# Case Study: A Three-Helix Minibinder Against UPF0122 Protein DBX62_10290

The target is UPF0122 protein DBX62_10290 from Clostridia, in a sequence that may be only one domain of it.

Target sequence: MDKRLRLGLLLDWYGALLTDRQRATLEQSLNEDCSLAEIAEREGVSRQAVRDAILRGEDQLEQYEAKLGFLARDMALIASINEMRKNSADEDMQKGLDALIERIEGNNGI

Starting binder sequence: SSIFDKLIELAESLLGGEVEENISEVIDKKAEKILKEAKEKAKSGEDVSDLLKQYENYKKTYELVKERYEFISKFLENLKKAKQ

Predicted starting complex, target first:
């Protein structure tokens, strides 16, 4: 999995556990593709301070994942459901599993 | 055991055992430390609104994880029953 994509998903799962400032800095870096200079100007701090905050925030996200494993376990479950869906010949089963996948992959994540 | 049983067991394993211990060790302990800090700062008259928001977010994280996997488990049970 691409590192930037992975960190974006970790932010989706654990962002509520960060301070509002930490979350906003990471969202600008990961989701809005803002440069260090752009973030530094918006936050009124040095570029080095932004770089350090991003690295610390990304490390915090990885530490939460290392201890809690919510992303890895959710991805494994969804993969297993998708495999069952692909291997089923029953059209009603396929529709039911498609509905489940849509519900859990939509805006109904954590 | 059926494929449904294996998927239901997988979804339910995300609700207890190791997951519950990890939630208690990481989330609940951290939430209680935040609450204690907020109580101490409130005694000194400091603004604690950010700490209380953070505490609520920690408590909600466990509820949301439980709700997600309870929903998935129940959905799979209903699909299994419809196939019988």

Every structure and every binding outcome below is computed from modeled complexes of target and binder; none is measured.

## 1. Glycine in place of Val65

The first mutant carries glycine in place of Val65, on the binder's third helix; the baseline is the starting design. The predicted consequence for complex formation with the target is a large loss. In the baseline, Val65 lies against the target's Phe70 and Ile110. With glycine, the model no longer settles on a trustworthy placement of the binder. A likely reason is that glycine has no side chain to fill this apolar spot, and it also loosens helices. The baseline stays as it was.

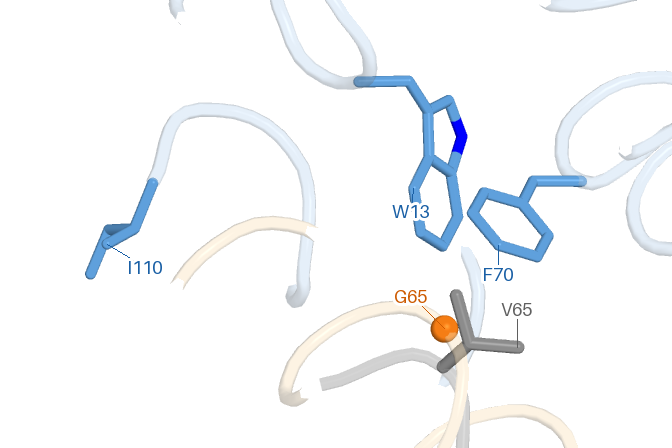
Glycine in place of Val65, near the target's Trp13, Phe70 and Ile110; the old side chain is gray, the new one orange and the target's residues blue. Each close-up shows one of several predicted models, with close polar atoms joined by dashes; a bond that most other predictions lack is treated as absent in the text.

## 2. Valine in place of Thr61

The next mutant has valine in place of Thr61, one helical turn before Val65. Carrying this edit, the binder is predicted to attach less firmly to the target. Thr61 touches the target's Ile110 in the baseline, whereas the valine mutant yields no reliable arrangement of the two chains. Valine is close to threonine in size and should suit an apolar neighbor, so the contacts do not explain the result. The edit is dropped.

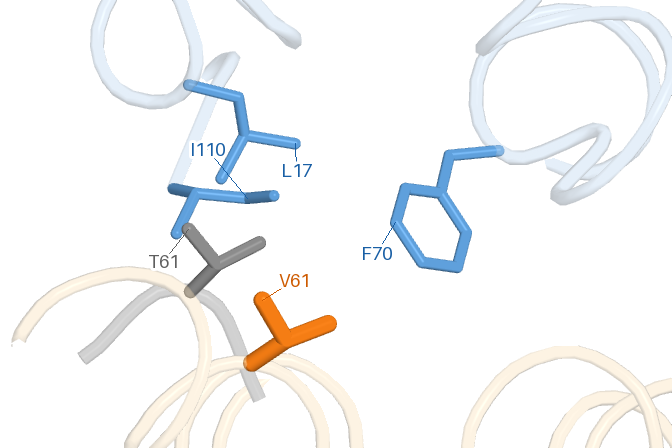
Valine in place of Thr61, with the target's Leu17, Phe70 and Ile110.

## 3. Alanine in place of Leu7, with arginine in place of Leu64

Two edits arrive together: alanine in place of Leu7 on the first helix, and arginine in place of Leu64 on the third. Summed up in a word, the predicted result is "better", and by a wide margin. Leu7 packs against the target's Ser80, Ile81 and Met84, and alanine keeps only faint contact with Ser80 and Met84. Leu64 touches only Ile110; Arg64 hydrogen-bonds to the backbone of the target's Asp12 and to Asn108, and lies against Trp13. The binder also shifts on the target. Arginine's long, charged side chain probably suits this polar patch, but the pair alone cannot divide the credit. Both edits enter the baseline.

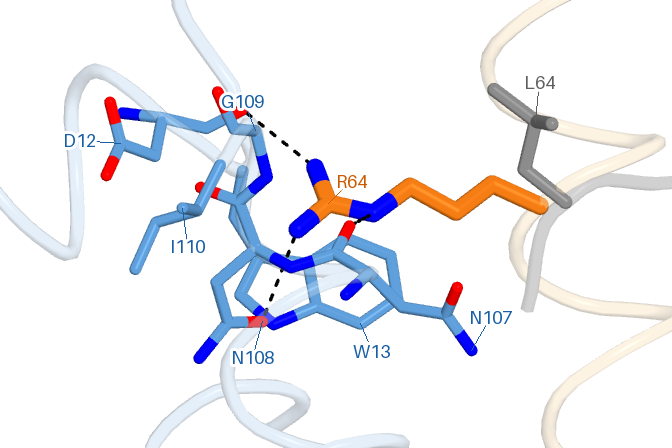
Arginine in place of Leu64, among the target's Asp12, Trp13, Asn107, Asn108, Gly109 and Ile110.

## 4. Valine in place of Leu10, with asparagine in place of Arg64

This mutant pairs valine in place of Leu10, on the first helix, with asparagine in place of Arg64. The predicted consequence for complex formation is a loss. Valine moves the contact at position 10 from the target's Ala76 to Leu77. Asn64 gives up Asp12, Trp13 and Asn108 and rests on Ile110 instead. Asparagine is polar but short and uncharged, which may be why it cannot replace arginine, though Leu10 changes too. Neither edit is kept.

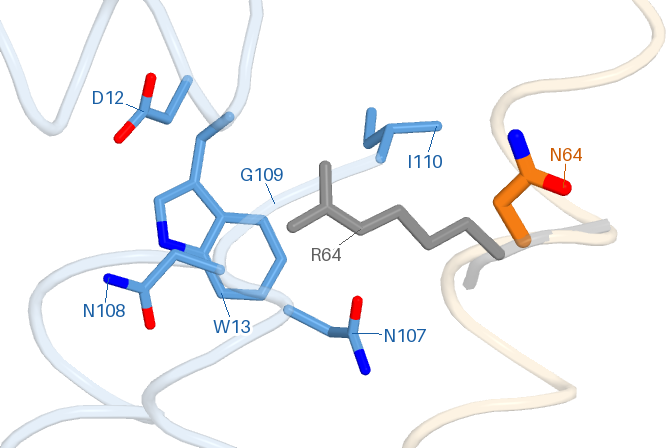
Asparagine in place of Arg64, with the target's Asp12, Trp13, Asn107, Asn108, Gly109 and Ile110.

## 5. Glutamine in place of Arg64

Here glutamine in place of Arg64 is the only edit. The binder is predicted to attach far less firmly to the target. Gln64 loses the hydrogen bonds to Asp12's backbone and to Asn108, along with the packing on Trp13, and touches Ile110. The binder shifts, and its Tyr69 gains a hydrogen bond to the target's Asp74, yet the loss is large. Because nothing else is edited, this mutant isolates arginine's value over glutamine; the missing charge and shorter reach are plausible causes. Arg64 stays.

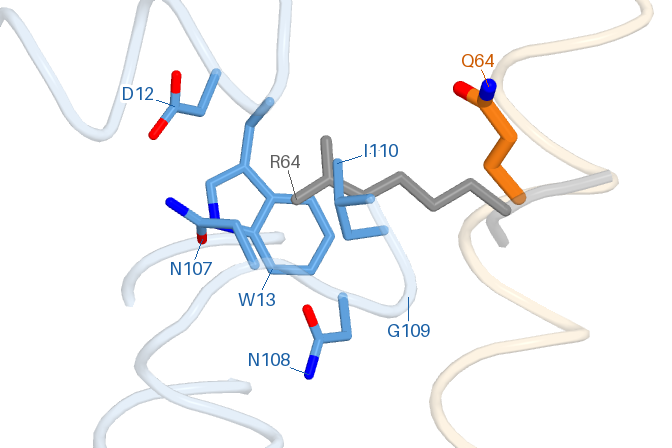
Glutamine in place of Arg64, with the target's Asp12, Trp13, Asn107, Asn108, Gly109 and Ile110.

## 6. Phenylalanine in place of Ile23, with leucine in place of Arg64

Phenylalanine in place of Ile23, on the second helix, is combined with leucine in place of Arg64. In a word, the prediction is "worse". Phe23 keeps Ile23's contact with the target's Phe70 and adds Leu68. Leu64 returns to Ile110 and abandons Asp12, Trp13 and Asn108. An apolar side chain cannot make arginine's hydrogen bonds, which probably contributes, although the effect of Phe23 remains unseparated. The baseline is unchanged.

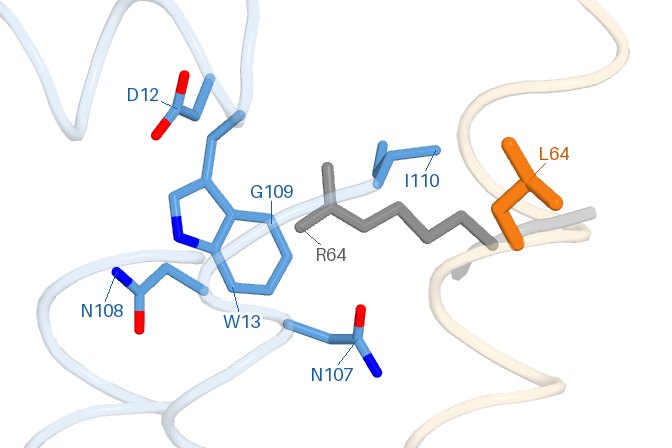
Leucine in place of Arg64, with the target's Asp12, Trp13, Asn107, Asn108, Gly109 and Ile110.

## 7. Valine in place of Ile3

The edit is valine in place of Ile3, near the start of the first helix. Its predicted consequence for complex formation is close to no difference. Ile3 packs against the target's Met84 and Asn87; Val3 holds both and also touches Glu83. The two side chains are alike in shape and polarity, which fits the even result. With nothing gained, isoleucine stays.

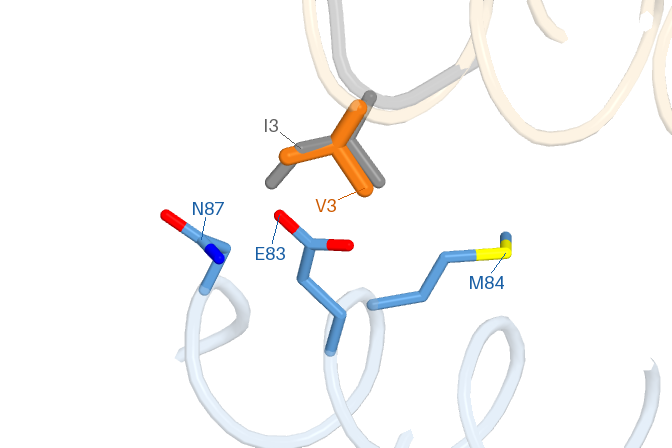
Valine in place of Ile3, with the target's Glu83, Met84 and Asn87.

## 8. Glutamine in place of Tyr69

Glutamine in place of Tyr69 alters the third helix. The binder carrying it is predicted to attach more firmly to the target. In the baseline, Tyr69 has only marginal contact with the target's Arg73, while Gln69 hydrogen-bonds to it. Elsewhere, the binder's Leu10 now also reaches Leu77, and its Ile27 reaches Leu68. A polar partner for Arg73 may account for part of the gain. Gln69 joins the baseline.

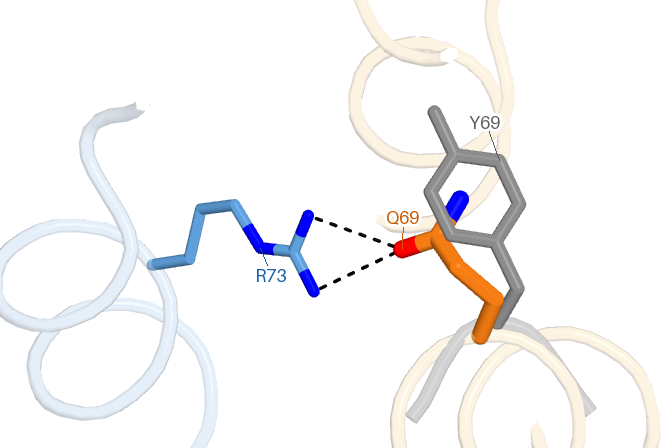
Glutamine in place of Tyr69, beside the target's Arg73.

## 9. Arginine in place of Lys53, with isoleucine in place of Phe71

Both edits lie on the third helix: arginine in place of Lys53 and isoleucine in place of Phe71. In a word, the predicted outcome is "neutral", or nearly so. Arg53 preserves the salt bridge with the target's Asp20, as its positive charge would suggest. Ile71 keeps Arg103 but loses Leu100 and Ile104, perhaps because it is smaller than phenylalanine. Whether one edit offsets the other cannot be told. Neither is carried forward.

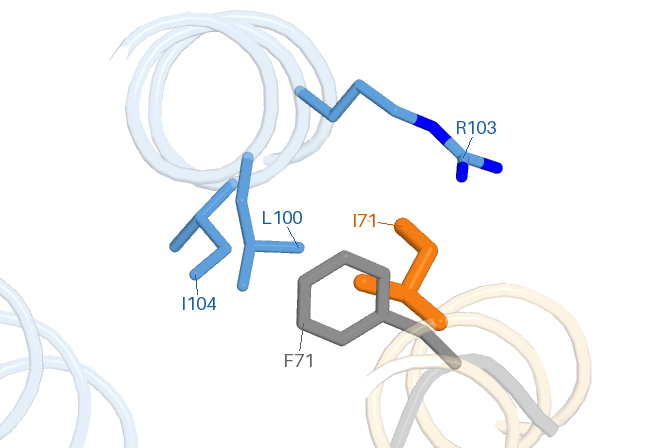
Isoleucine in place of Phe71, with the target's Leu100, Arg103 and Ile104.

## 10. Leucine in place of Lys30

This mutant has leucine in place of Lys30, on the second helix. The predicted consequence for complex formation is a large loss. Lys30 has no lasting contact with the target in the baseline, and with leucine the model finds no dependable pose at all. The contacts therefore offer no explanation. Lys30 is retained.

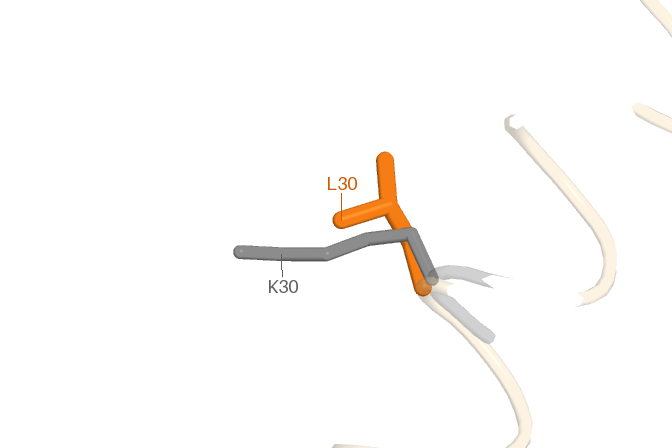
Leucine in place of Lys30, laid onto the earlier design's pose, with no target residue close enough to be drawn.

## 11. Tyrosine in place of Leu10, with tyrosine in place of Arg68

Tyrosine replaces two residues at once: Leu10 on the first helix and Arg68 on the third. The binder is predicted to attach far less firmly to the target. Tyr10 keeps Leu10's contacts with Ala76 and Leu77. Tyr68 hydrogen-bonds to the target's Asp74 and packs on Trp13 and Phe70, but Arg68's salt bridge with Asp74 and its contact with Ile104 are gone. Losing a positive charge opposite Asp74 is a plausible cause, though the two edits are not separated. Both are discarded.

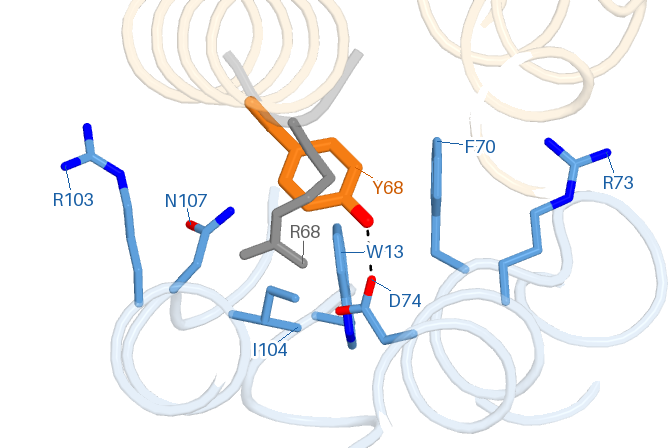
Tyrosine in place of Arg68, with the target's Trp13, Phe70, Arg73, Asp74, Arg103, Ile104 and Asn107.

## 12. Lysine in place of Glu63

Lysine in place of Glu63 reverses a charge on the third helix. In a word, the prediction is "neutral", within a small margin. Neither Glu63 nor Lys63 has a lasting contact with the target, which is consistent with the position mattering little to binding. Glu63 remains in the baseline.

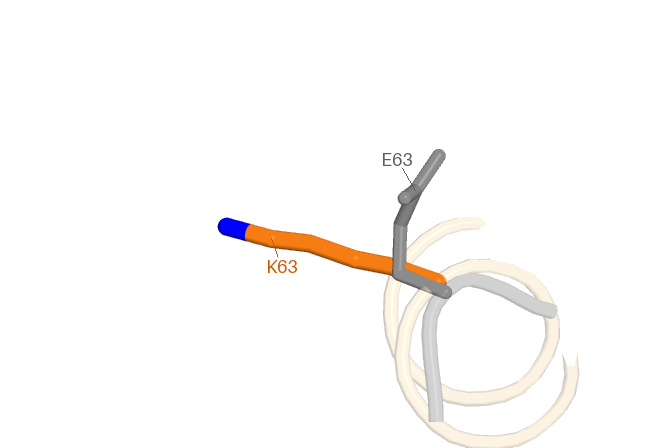
Lysine in place of Glu63, with no target residue close enough to be drawn.

## 13. Leucine in place of Lys53, with glutamate in place of Arg64

Leucine in place of Lys53 comes with glutamate in place of Arg64. The predicted consequence for complex formation is a loss. Leu53 drops the salt bridge and keeps only a trace of contact with the target's Asp20. Glu64 loses Trp13 and the hydrogen bond to Asp12's backbone, and touches Ile110 instead. A negative charge is probably unwelcome near Asp12, but the shares of the two edits stay unknown. The baseline holds.

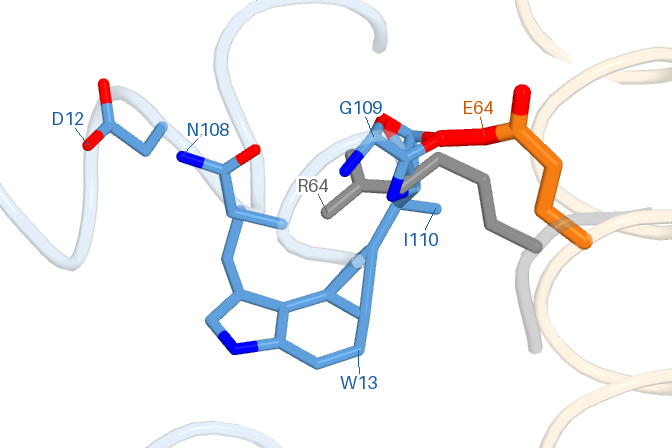
Glutamate in place of Arg64, with the target's Asp12, Trp13, Asn108, Gly109 and Ile110.

## 14. Glutamine in place of Val19

Glutamine in place of Val19 is an edit on the second helix. The binder is predicted to attach far less firmly to the target. Val19 only grazes the target's Arg73 in the baseline, and the glutamine mutant gives no placement worth trusting. So slight a contact does not explain so large a loss. Val19 stays.

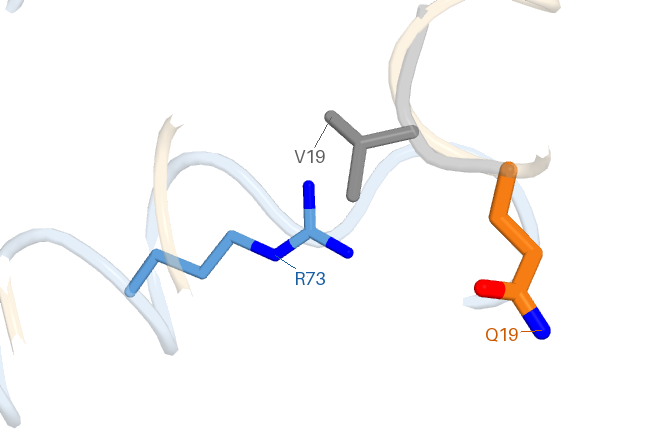
Glutamine in place of Val19, beside the target's Arg73.

## 15. Isoleucine in place of Gln69

Position 69 changes again, with isoleucine in place of Gln69. In a word, the prediction is "better". Ile69 gives up the hydrogen bond to the target's Arg73 and packs on Phe70. Meanwhile the backbone of the binder's Leu14 hydrogen-bonds to Arg73, and Val65 reaches Trp13, while Ile27 loses Leu68 and Phe70. An apolar side chain against aromatic Phe70 is a reasonable partial explanation. Ile69 enters the baseline.

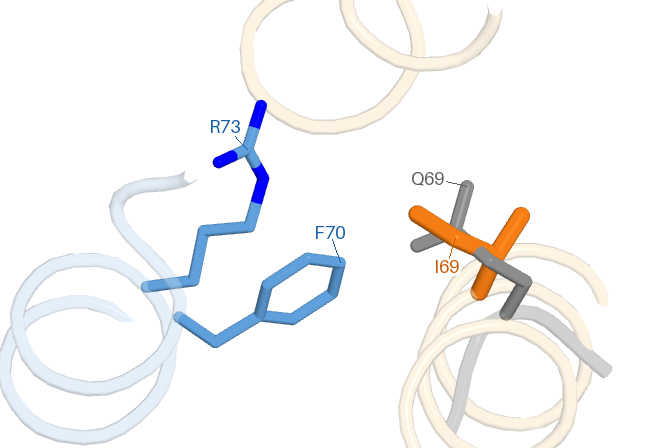
Isoleucine in place of Gln69, with the target's Phe70 and Arg73.

## 16. Threonine in place of Val26, with phenylalanine in place of Lys53

Threonine in place of Val26, on the second helix, is joined by phenylalanine in place of Lys53. The predicted consequence for complex formation is almost no difference. Thr26 keeps the target's Tyr64 and Leu68 but loses Lys67. Phe53 has no lasting contact, so the salt bridge with Asp20 disappears. Being uncharged, phenylalanine cannot replace it, yet the overall prediction hardly moves. Neither edit is adopted.

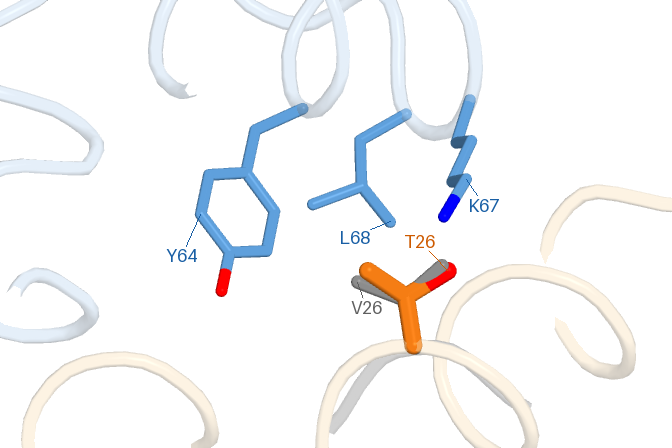
Threonine in place of Val26, with the target's Tyr64, Lys67 and Leu68.

## 17. Lysine in place of Leu14

Lysine in place of Leu14 puts a charge on the first helix. The binder is predicted to attach far less firmly to the target. Leu14 packs on the target's Arg73 and Leu77, and its backbone hydrogen-bonds to Arg73. With lysine, no convincing complex emerges. Placing a positive charge beside Arg73 is a likely source of trouble. Leu14 is kept.

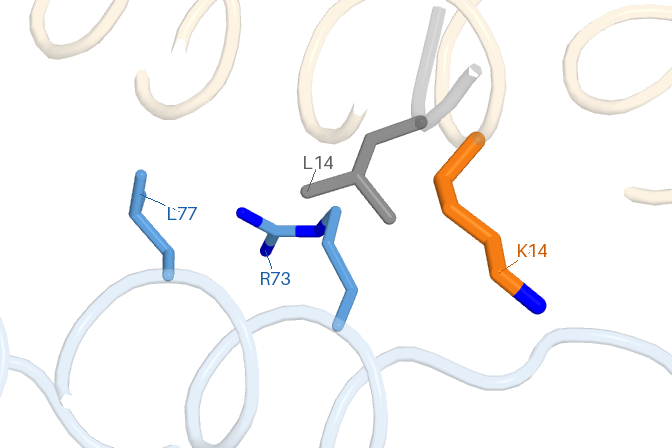
Lysine in place of Leu14, with the target's Arg73 and Leu77.

## 18. Phenylalanine in place of Leu79

Phenylalanine in place of Leu79 enlarges a side chain near the end of the third helix. In a word, the prediction is "worse", by a wide margin. Leu79 packs on the target's Met84, but the mutant's position on the target cannot be modeled with confidence. The bulkier ring may not fit here, though the contacts cannot confirm that. Leu79 stays.

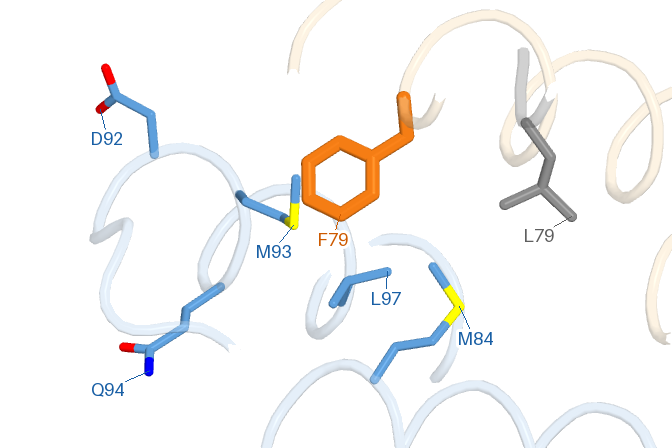
Phenylalanine in place of Leu79, laid onto the earlier design's pose, with the target's Met84, Asp92, Met93, Gln94 and Leu97.

## The final design

The best design overall is the mutant with isoleucine at position 69, which also carries Ala7 and Arg64. It is predicted to bind far better than the starting design.

Final binder sequence: SSIFDKAIELAESLLGGEVEENISEVIDKKAEKILKEAKEKAKSGEDVSDLLKQYENYKKTYERVKERIEFISKFLENLKKAKQ

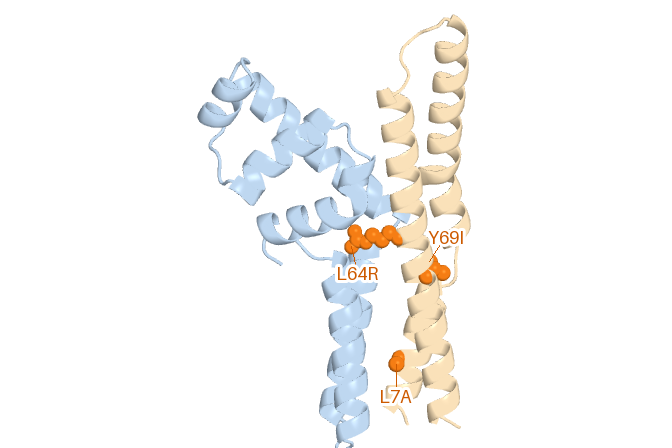
The whole final complex, with the target pale blue, the binder pale orange and the side chains that differ from the start shown as orange spheres.

## What this target wants from a binder

The predictions favor a binder whose third helix combines positive charge with apolar packing. Position 64 gives the clearest lesson: arginine reaches the target's Asp12 backbone, Trp13 and Asn108. Glutamine alone there is far worse, and asparagine, leucine and glutamate all accompany losses, each alongside another edit. Arg68, which pairs with the target's Asp74, also looks worth keeping, although tyrosine was tried there only together with a change at Leu10.

Around the target's Phe70, apolar side chains are favored. Val65 should not become glycine, and at position 69 isoleucine is preferred to glutamine, which is preferred to tyrosine. On the first helix, Leu14 suits the site by Arg73 and Leu77, where lysine is strongly disfavored. Position 3 accepts isoleucine or valine against Met84. Leu79 also packs on Met84, and phenylalanine is a poor substitute.

The salt bridge from Lys53 to the target's Asp20 seems less essential: phenylalanine there, paired with a change at Val26, leaves the prediction about level. Position 63 tolerates either charge. Thr61, Val19 and Lys30 are best left alone, even though their contacts do not show why. The value of Ala7 remains open, since it was never tested apart from Arg64.